# Design review: a nanobody against a Lachnospiraceae PadR-type regulator

The target is a Lachnospiraceae protein containing the N-terminal domain of a PadR transcription regulator.

Target sequence: MKKAVIEMLILKLLSESDMYGYQITQEFKKRSNQQFTVLEGSMYPILYRLADMGCISFYEKKTGVRKTRVYYHIEKLGSERLEEMKEEFYHAVEVAGFLLESKEGECIGEPGAKLGGI

The binder is a 121-residue nanobody, numbered sequentially along its chain rather than by an antibody scheme.

Starting sequence: EVQLVESGGRLVRTGGSLRLSCAASGFTSGFYVVGWFRQAPGKEREVVAAILSAVGVTWHADFVKGRFTISRDNAKNTVYLQMNSLKPEDTAVYYCAARDLDNVDRDYDYWGQGTQVTVSS

Folding the sequences together gives this model.
Amino acid sequence: MKKAVIEMLILKLLSESDMYGYQITQEFKKRSNQQFTVLEGSMYPILYRLADMGCISFYEKKTGVRKTRVYYHIEKLGSERLEEMKEEFYHAVEVAGFLLESKEGECIGEPGAKLGGI
Amino acid sequence: EVQLVESGGRLVRTGGSLRLSCAASGFTSGFYVVGWFRQAPGKEREVVAAILSAVGVTWHADFVKGRFTISRDNAKNTVYLQMNSLKPEDTAVYYCAARDLDNVDRDYDYWGQGTQVTVSS
């Protein structure tokens, strides 16, 4: 669950621009006003899995004399996966929000069914 | 401790083929990027290709695409560089290198001693 959210957010960041690993961690901190951090030990297994699935690729980029960095790039499959994950996430939030605020005897349509707009 | 030993560099003619090997040992349970670099006389060292060690996903520099292929044999802890359609400008010392994920903001941490590839015209 938490891993799936991190995966979705990595794909979102990469949909905006190519990034190296440390840059991704800093973007999480910066955009969340320090409220969300991802440890490198949690991030790299997710990056490698996304690469293995073909959702992202990597490349080496020269950054100085005898220095390179590994940059990650979102592929078409990754963009498609991102849109699926966003849809699933917003649906889950909608259902959870109803269940957390509902009263005895209240029921949304079919449990787990995707709801139309409000 | 990570150790990398390159082999297979030699003299070949233009259009020829050559396979370089990088025997790797000392990796822990971490994730590593293994890369091939080259340095021609009077030039800066440049990355040729790289592989994500845990999953075998590869990358190749544009100047070698279609000619060079990085690969891995997990059973032998060996990374290869297959070099085809060799040109005189491929003449260089070739290095195997590795970086730990914990060092993503730094250059590669581990380097081999290099193997000479010479392509005659």

The site spans a helical face carrying target E40, Y44, P45, Y48, A51 and D52, and the strands and loop running from target F58 to V70. Target Y20, G21 and Y22 lie alongside. Nothing here is measured experimentally: all structures and binding outcomes are computed predictions.

## CDR1 and CDR2 against the helix and strand

Step 1 installs L52Y in CDR2, and the binder is predicted to be far inferior to the start. Binder L52 rests against target Y48 and F58, whereas the tyrosine variant cannot be placed reliably. The space between those rings may suit a compact aliphatic group better than another ring.

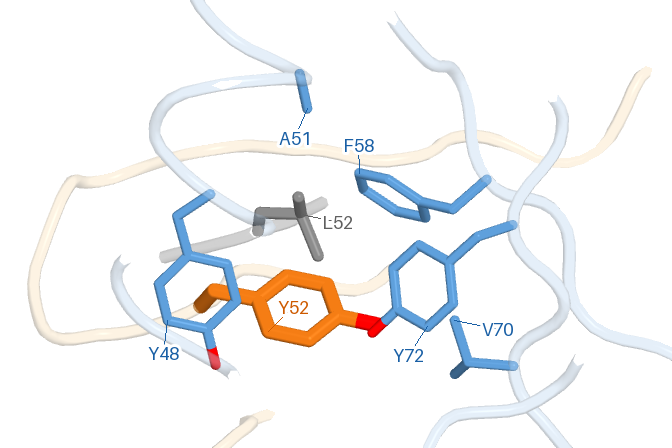
L52Y near target Y48, A51 and F58, with the old side chain gray, the new one orange and target residues blue. In every panel, a dashed line is a polar contact in that particular model; a bond that most other predictions lack is treated as absent in the text.

Step 2 pairs A50V with L52H and is flagged as probably looser than the start in the model. Binder A50 lies against target F58 and E60, sharing F58 with the leucine. The variant has no dependable pose. Crowding by valine or the polarity of histidine could be responsible, but the pair does not separate them.

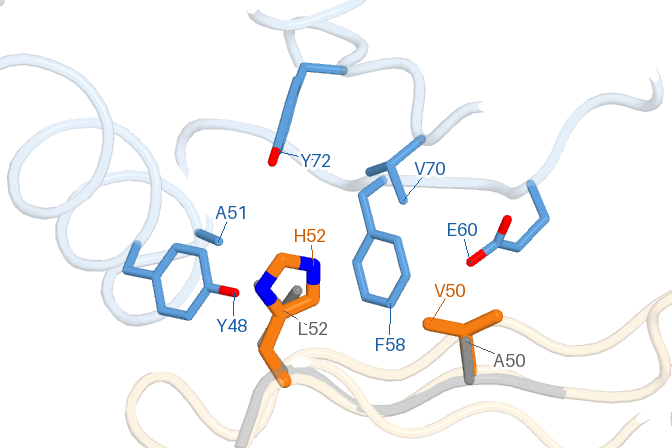
A50V and L52H laid onto the earlier pose, near target Y48, F58 and E60.

For step 3, F31R in CDR1, predicted affinity declines steeply from the start. Binder F31 covers target P45 and Y48, and no convincing complex emerges with arginine. Proline and tyrosine rings pack well with phenylalanine, so a flexible, charged side chain is probably a poor substitute.

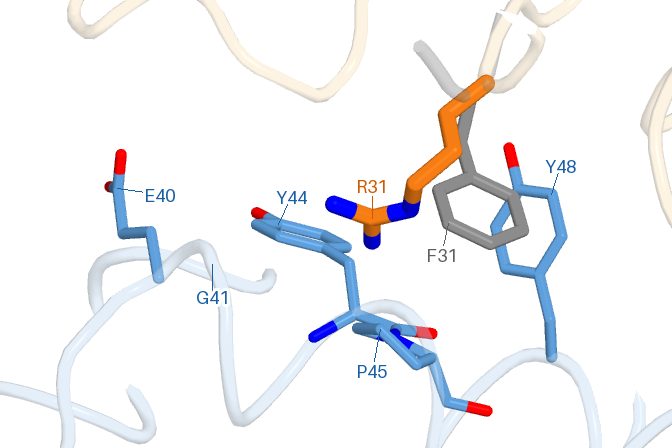
F31R laid onto the earlier pose, near target Y44, P45 and Y48.

With Y32V, V55Q and W59N installed in step 4, the binder is expected to be inferior to the start. Binder Y32 only grazes target Y48, binder V55 meets target Y48 and D52, and binder W59 lies along target F58, Y59 and E60. The new arrangement is uncertain. Lost nonpolar packing is a plausible cause, though no single replacement can be blamed.

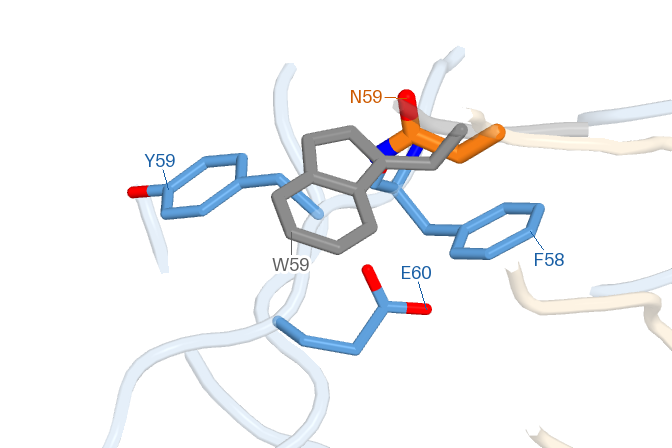
W59N beside target F58, Y59 and E60.

Step 5, W59K alone, is modelled as much looser than the start. Lysine could in principle pair with target E60, but no reliable pose supports that. Together with the asparagine variant, this suggests that the strand favors tryptophan's broad, flat surface.

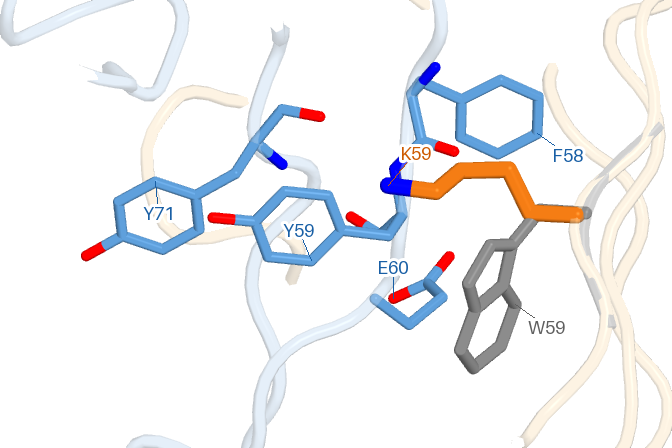
W59K laid onto the earlier pose, beside target F58, Y59 and E60.

For step 6, V55D, computed affinity falls below that of the start. Valine's contacts with target Y48 and D52 give way to an unresolved pose. A carboxylate here would offer the ring less nonpolar surface and probably repel target D52.

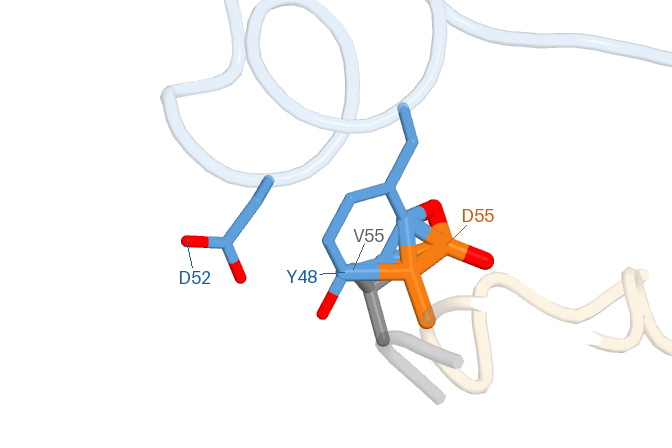
V55D next to target Y48 and D52.

With V57W in place, step 7 is predicted to give a far poorer binder than the start. Binder V57 fits against target A51 and F58, while the tryptophan variant finds no trustworthy placement. The indole is probably too large for this junction of helix and strand.

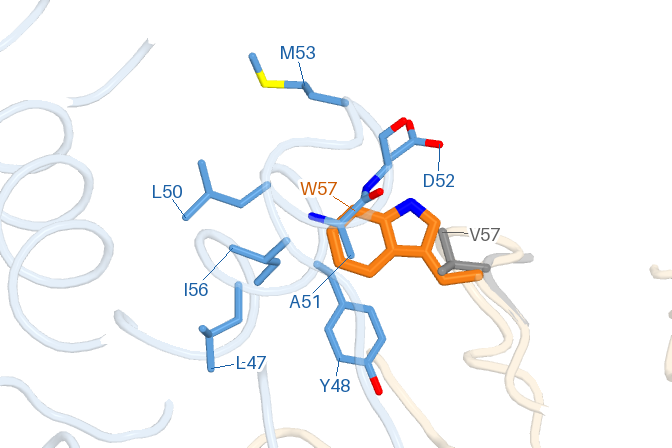
V57W laid onto the earlier pose, near target Y48, A51 and D52.

Step 8, V55W, is flagged by the prediction as much looser than the start. No dependable pose shows what replaces valine's packing on target Y48 and D52. With the glutamine and aspartate variants also behind, binder position 55 appears to need a side chain that is both small and nonpolar.

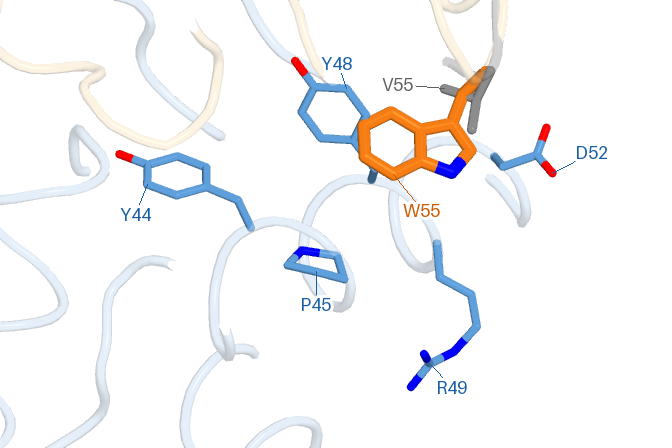
V55W laid onto the earlier pose, near target Y48, R49 and D52.

## CDR3 and CDR2 along the helical face

For step 9, D102A in CDR3, predicted affinity improves over the start. Binder D102 sits close to the like-charged target E40, whereas alanine just brushes target E40 and Y44. Since little packing is added, relief of repulsion is the likely reason. D102A is carried forward.

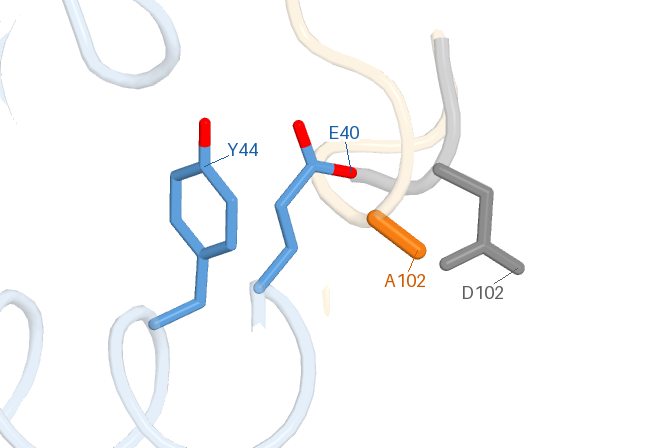
D102A beside target E40 and Y44.

With L52N and A102K installed in step 10, the binder is expected to be far inferior to the best design so far. Lysine might complement target E40, but asparagine removes the leucine that meets target Y48 and F58, and the complex cannot be modelled with confidence. Earlier results make L52N the suspect, leaving the lysine's own effect unknown.

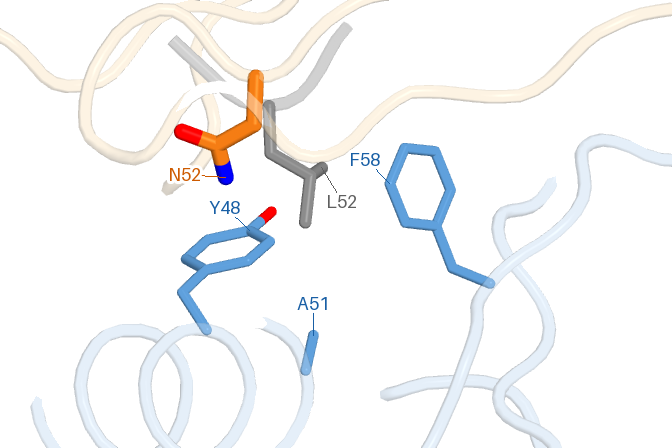
L52N near target Y48, A51 and F58.

## CDR3 at the basic loop

Step 11 combines V104D with D107K and is modelled as tighter than the best design so far. Binder V104 packs against target G21, Y22 and Y44, while the aspartate holds no steady contact. Binder D107 leans on target K67, while the lysine only skims target R66 and T68.

Nearby, binder R106 gains a backbone-to-backbone hydrogen bond with target T68 and packing against target R69. Binder A102 settles onto target Y44, and binder L101 loses its packing on target Y48. The benefit may therefore come from a shift of CDR3, which cannot be assigned to either replacement. Both are kept.

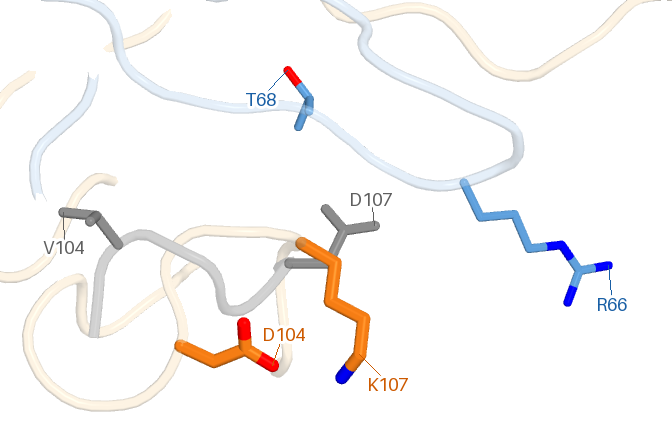
V104D and D107K with target R66 and T68, the old binder laid onto the new pose.

For step 12, R106Q, computed affinity rises above the best design so far. The arginine holds a positive charge near target K67 and R69. Glutamine preserves the backbone bond to target T68 and the packing on target R69, presumably without the repulsion. R106Q is carried forward.

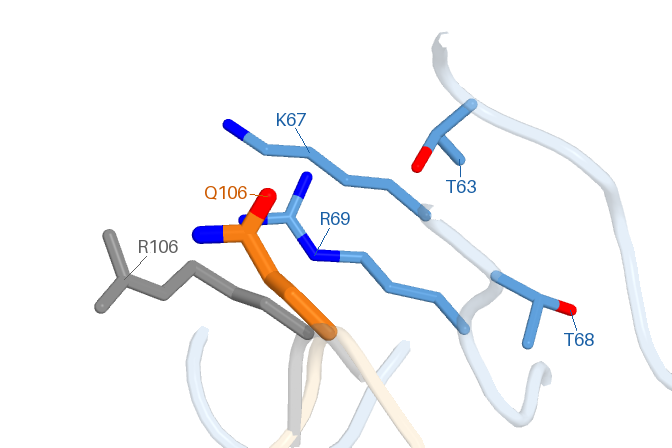
R106Q among target K67, T68 and R69.

With K107D installed, step 13 is predicted to give a weaker binder than the best design so far. Both side chains lightly touch target R66 and T68, and aspartate also grazes target K67. Binder R99 gains a hydrogen bond to target T68, but packing is lost between binder A50 and target E60 and between binder Y108 and target T68. Charge alone would favor aspartate, and these contacts do not clearly explain the decline.

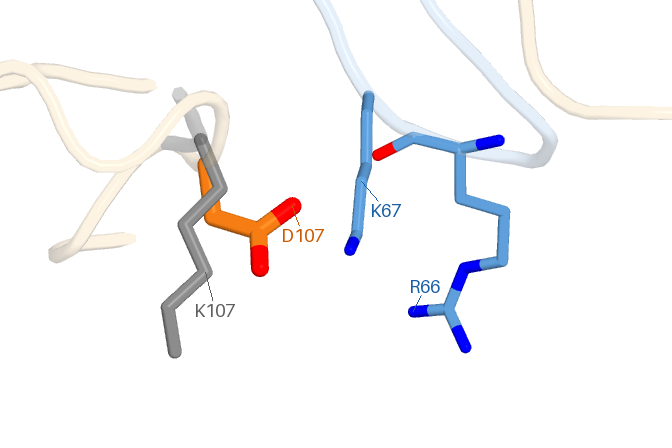
K107D beside target R66 and K67.

## CDR2 and CDR3 across the aromatic patch

Step 14 brings together T58P, L101A and K107D, and the model flags it as tighter than the best design so far. At binder position 58, proline grazes target F58 just as threonine does. Binder A101 retains leucine's contacts with target Y44 and Y48 but gives up target V70, and binder D107 now rests on target R66.

Binder D104 gains packing on target Y20 and a hydrogen bond to the backbone of target G21, and binder R99 bonds to target T68. Binder F31, Q106 and Y108 lose packing on target Y44, R69 and T68, respectively. Because K107D alone is unfavorable, the gain probably involves the other replacements, perhaps a smaller residue letting CDR3 reseat or proline stiffening CDR2. All three are kept.

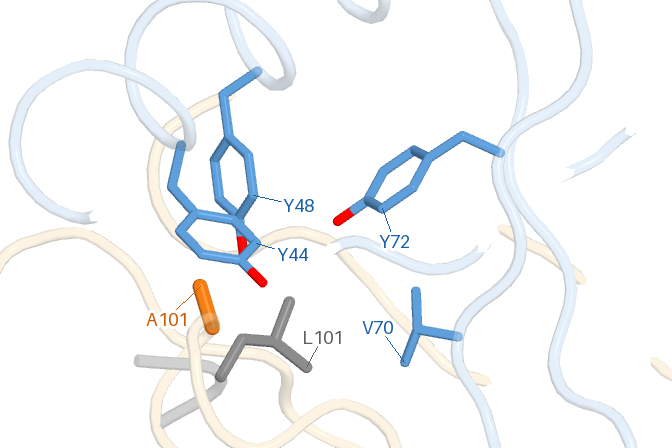
L101A near target Y44, Y48 and V70.

For step 15, V57K with P58Y, predicted affinity drops far below the best design so far. Binder K57 keeps contact with target A51 but trades target F58 for D52, and binder Y58 hardly engages the target. Binder R99 picks up packing on target V70 but loses its salt bridge to target E60. Losing that bridge and valine's fit on the ring could account for the drop, though neither replacement is isolated.

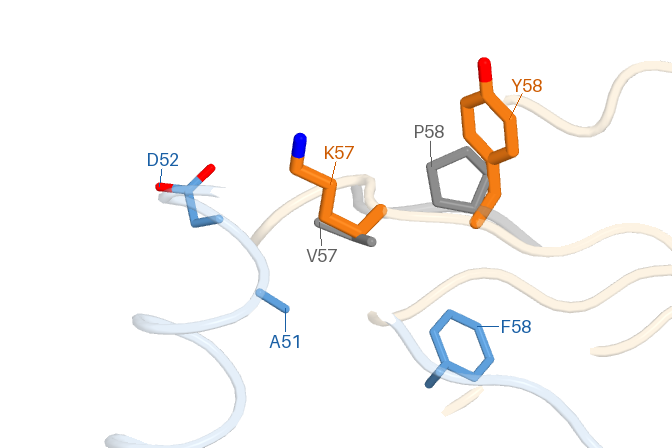
V57K and P58Y near target A51, D52 and F58.

With V57S, A101L and A102D installed in step 16, the binder is expected to be far inferior to the best design so far. Serine scarcely reaches target A51 and F58, and aspartate exchanges packing on target Y44 for a faint contact with target E40. Leucine regains target V70 and hydrogen-bonds through its backbone to target Y44.

Binder F31 and Q106 recover their packing, while binder D104 shifts to target Y22 and loses its hold on target Y20 and G21. The added contacts apparently fail to offset these losses and the returning negative charge, but each replacement's share is unknown.

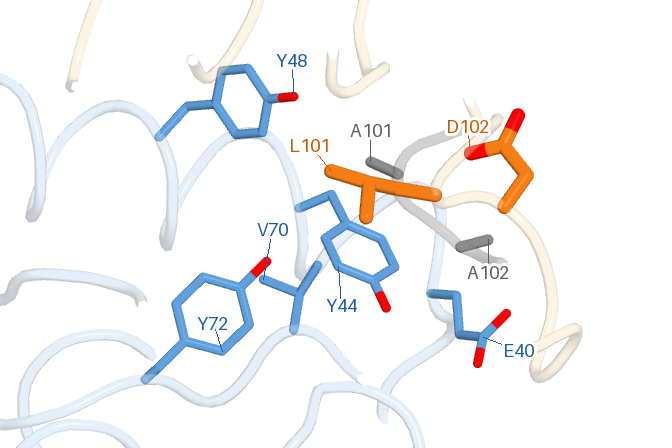
A101L and A102D near target E40, Y44, Y48 and V70.

Step 17, L52V, is modelled as much looser than the best design so far. Even this conservative replacement leaves no reliable pose. Valine is shorter and branches nearer the backbone, so it may fail to span target Y48 and F58. Alongside the tyrosine, histidine and asparagine variants, it points to a need for leucine's particular shape.

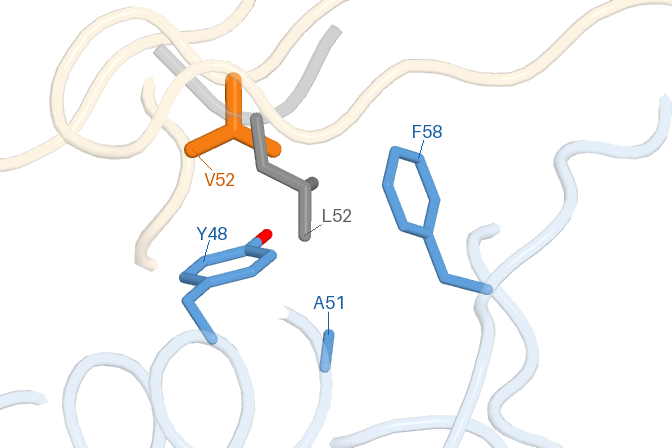
L52V near target Y48, A51 and F58.

## The whole interface

The best design overall comes from step 14 and is predicted to bind far better than the start. It carries T58P, L101A, D102A, V104D and R106Q, with binder position 107 back at its original aspartate.

Final sequence: EVQLVESGGRLVRTGGSLRLSCAASGFTSGFYVVGWFRQAPGKEREVVAAILSAVGVPWHADFVKGRFTISRDNAKNTVYLQMNSLKPEDTAVYYCAARDAANDDQDYDYWGQGTQVTVSS

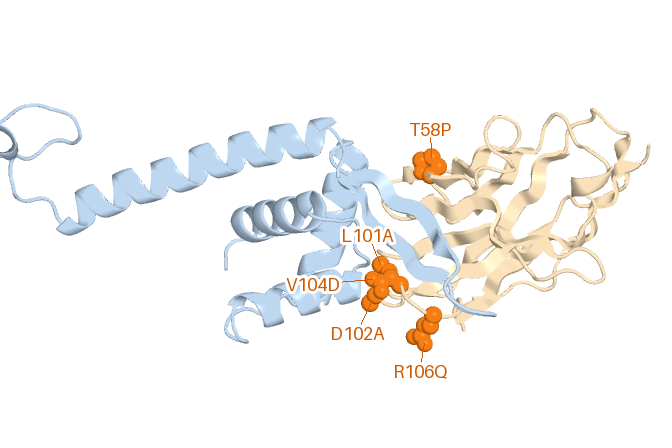
The final complex, with the target pale blue, the binder pale orange and side chains that differ from the start as orange spheres.

The predictions favor closely fitted nonpolar side chains around target Y48 and F58. On the binder, that means aromatic residues at F31 and W59, leucine at 52, and small hydrophobic residues at A50, V55 and V57.

In CDR3, they favor neutral residues at 102 and 106, which face acidic and basic parts of the target, respectively. Binder A101 and D104, like P58 in CDR2, are supported only in combination with other replacements. In the final model, binder D104 hydrogen-bonds to target Y44 and the backbone of target G21, Y22 and V70. Salt bridges join binder R99 to target E60, binder D105 to target R69, and binder E44 to target K62, though no step tests them directly.

The predictions argue against extra bulk or charge in the nonpolar patch, against shortening binder L52, and against placing an acid at 102 beside target E40 or a positive charge at 106 beside target K67 and R69.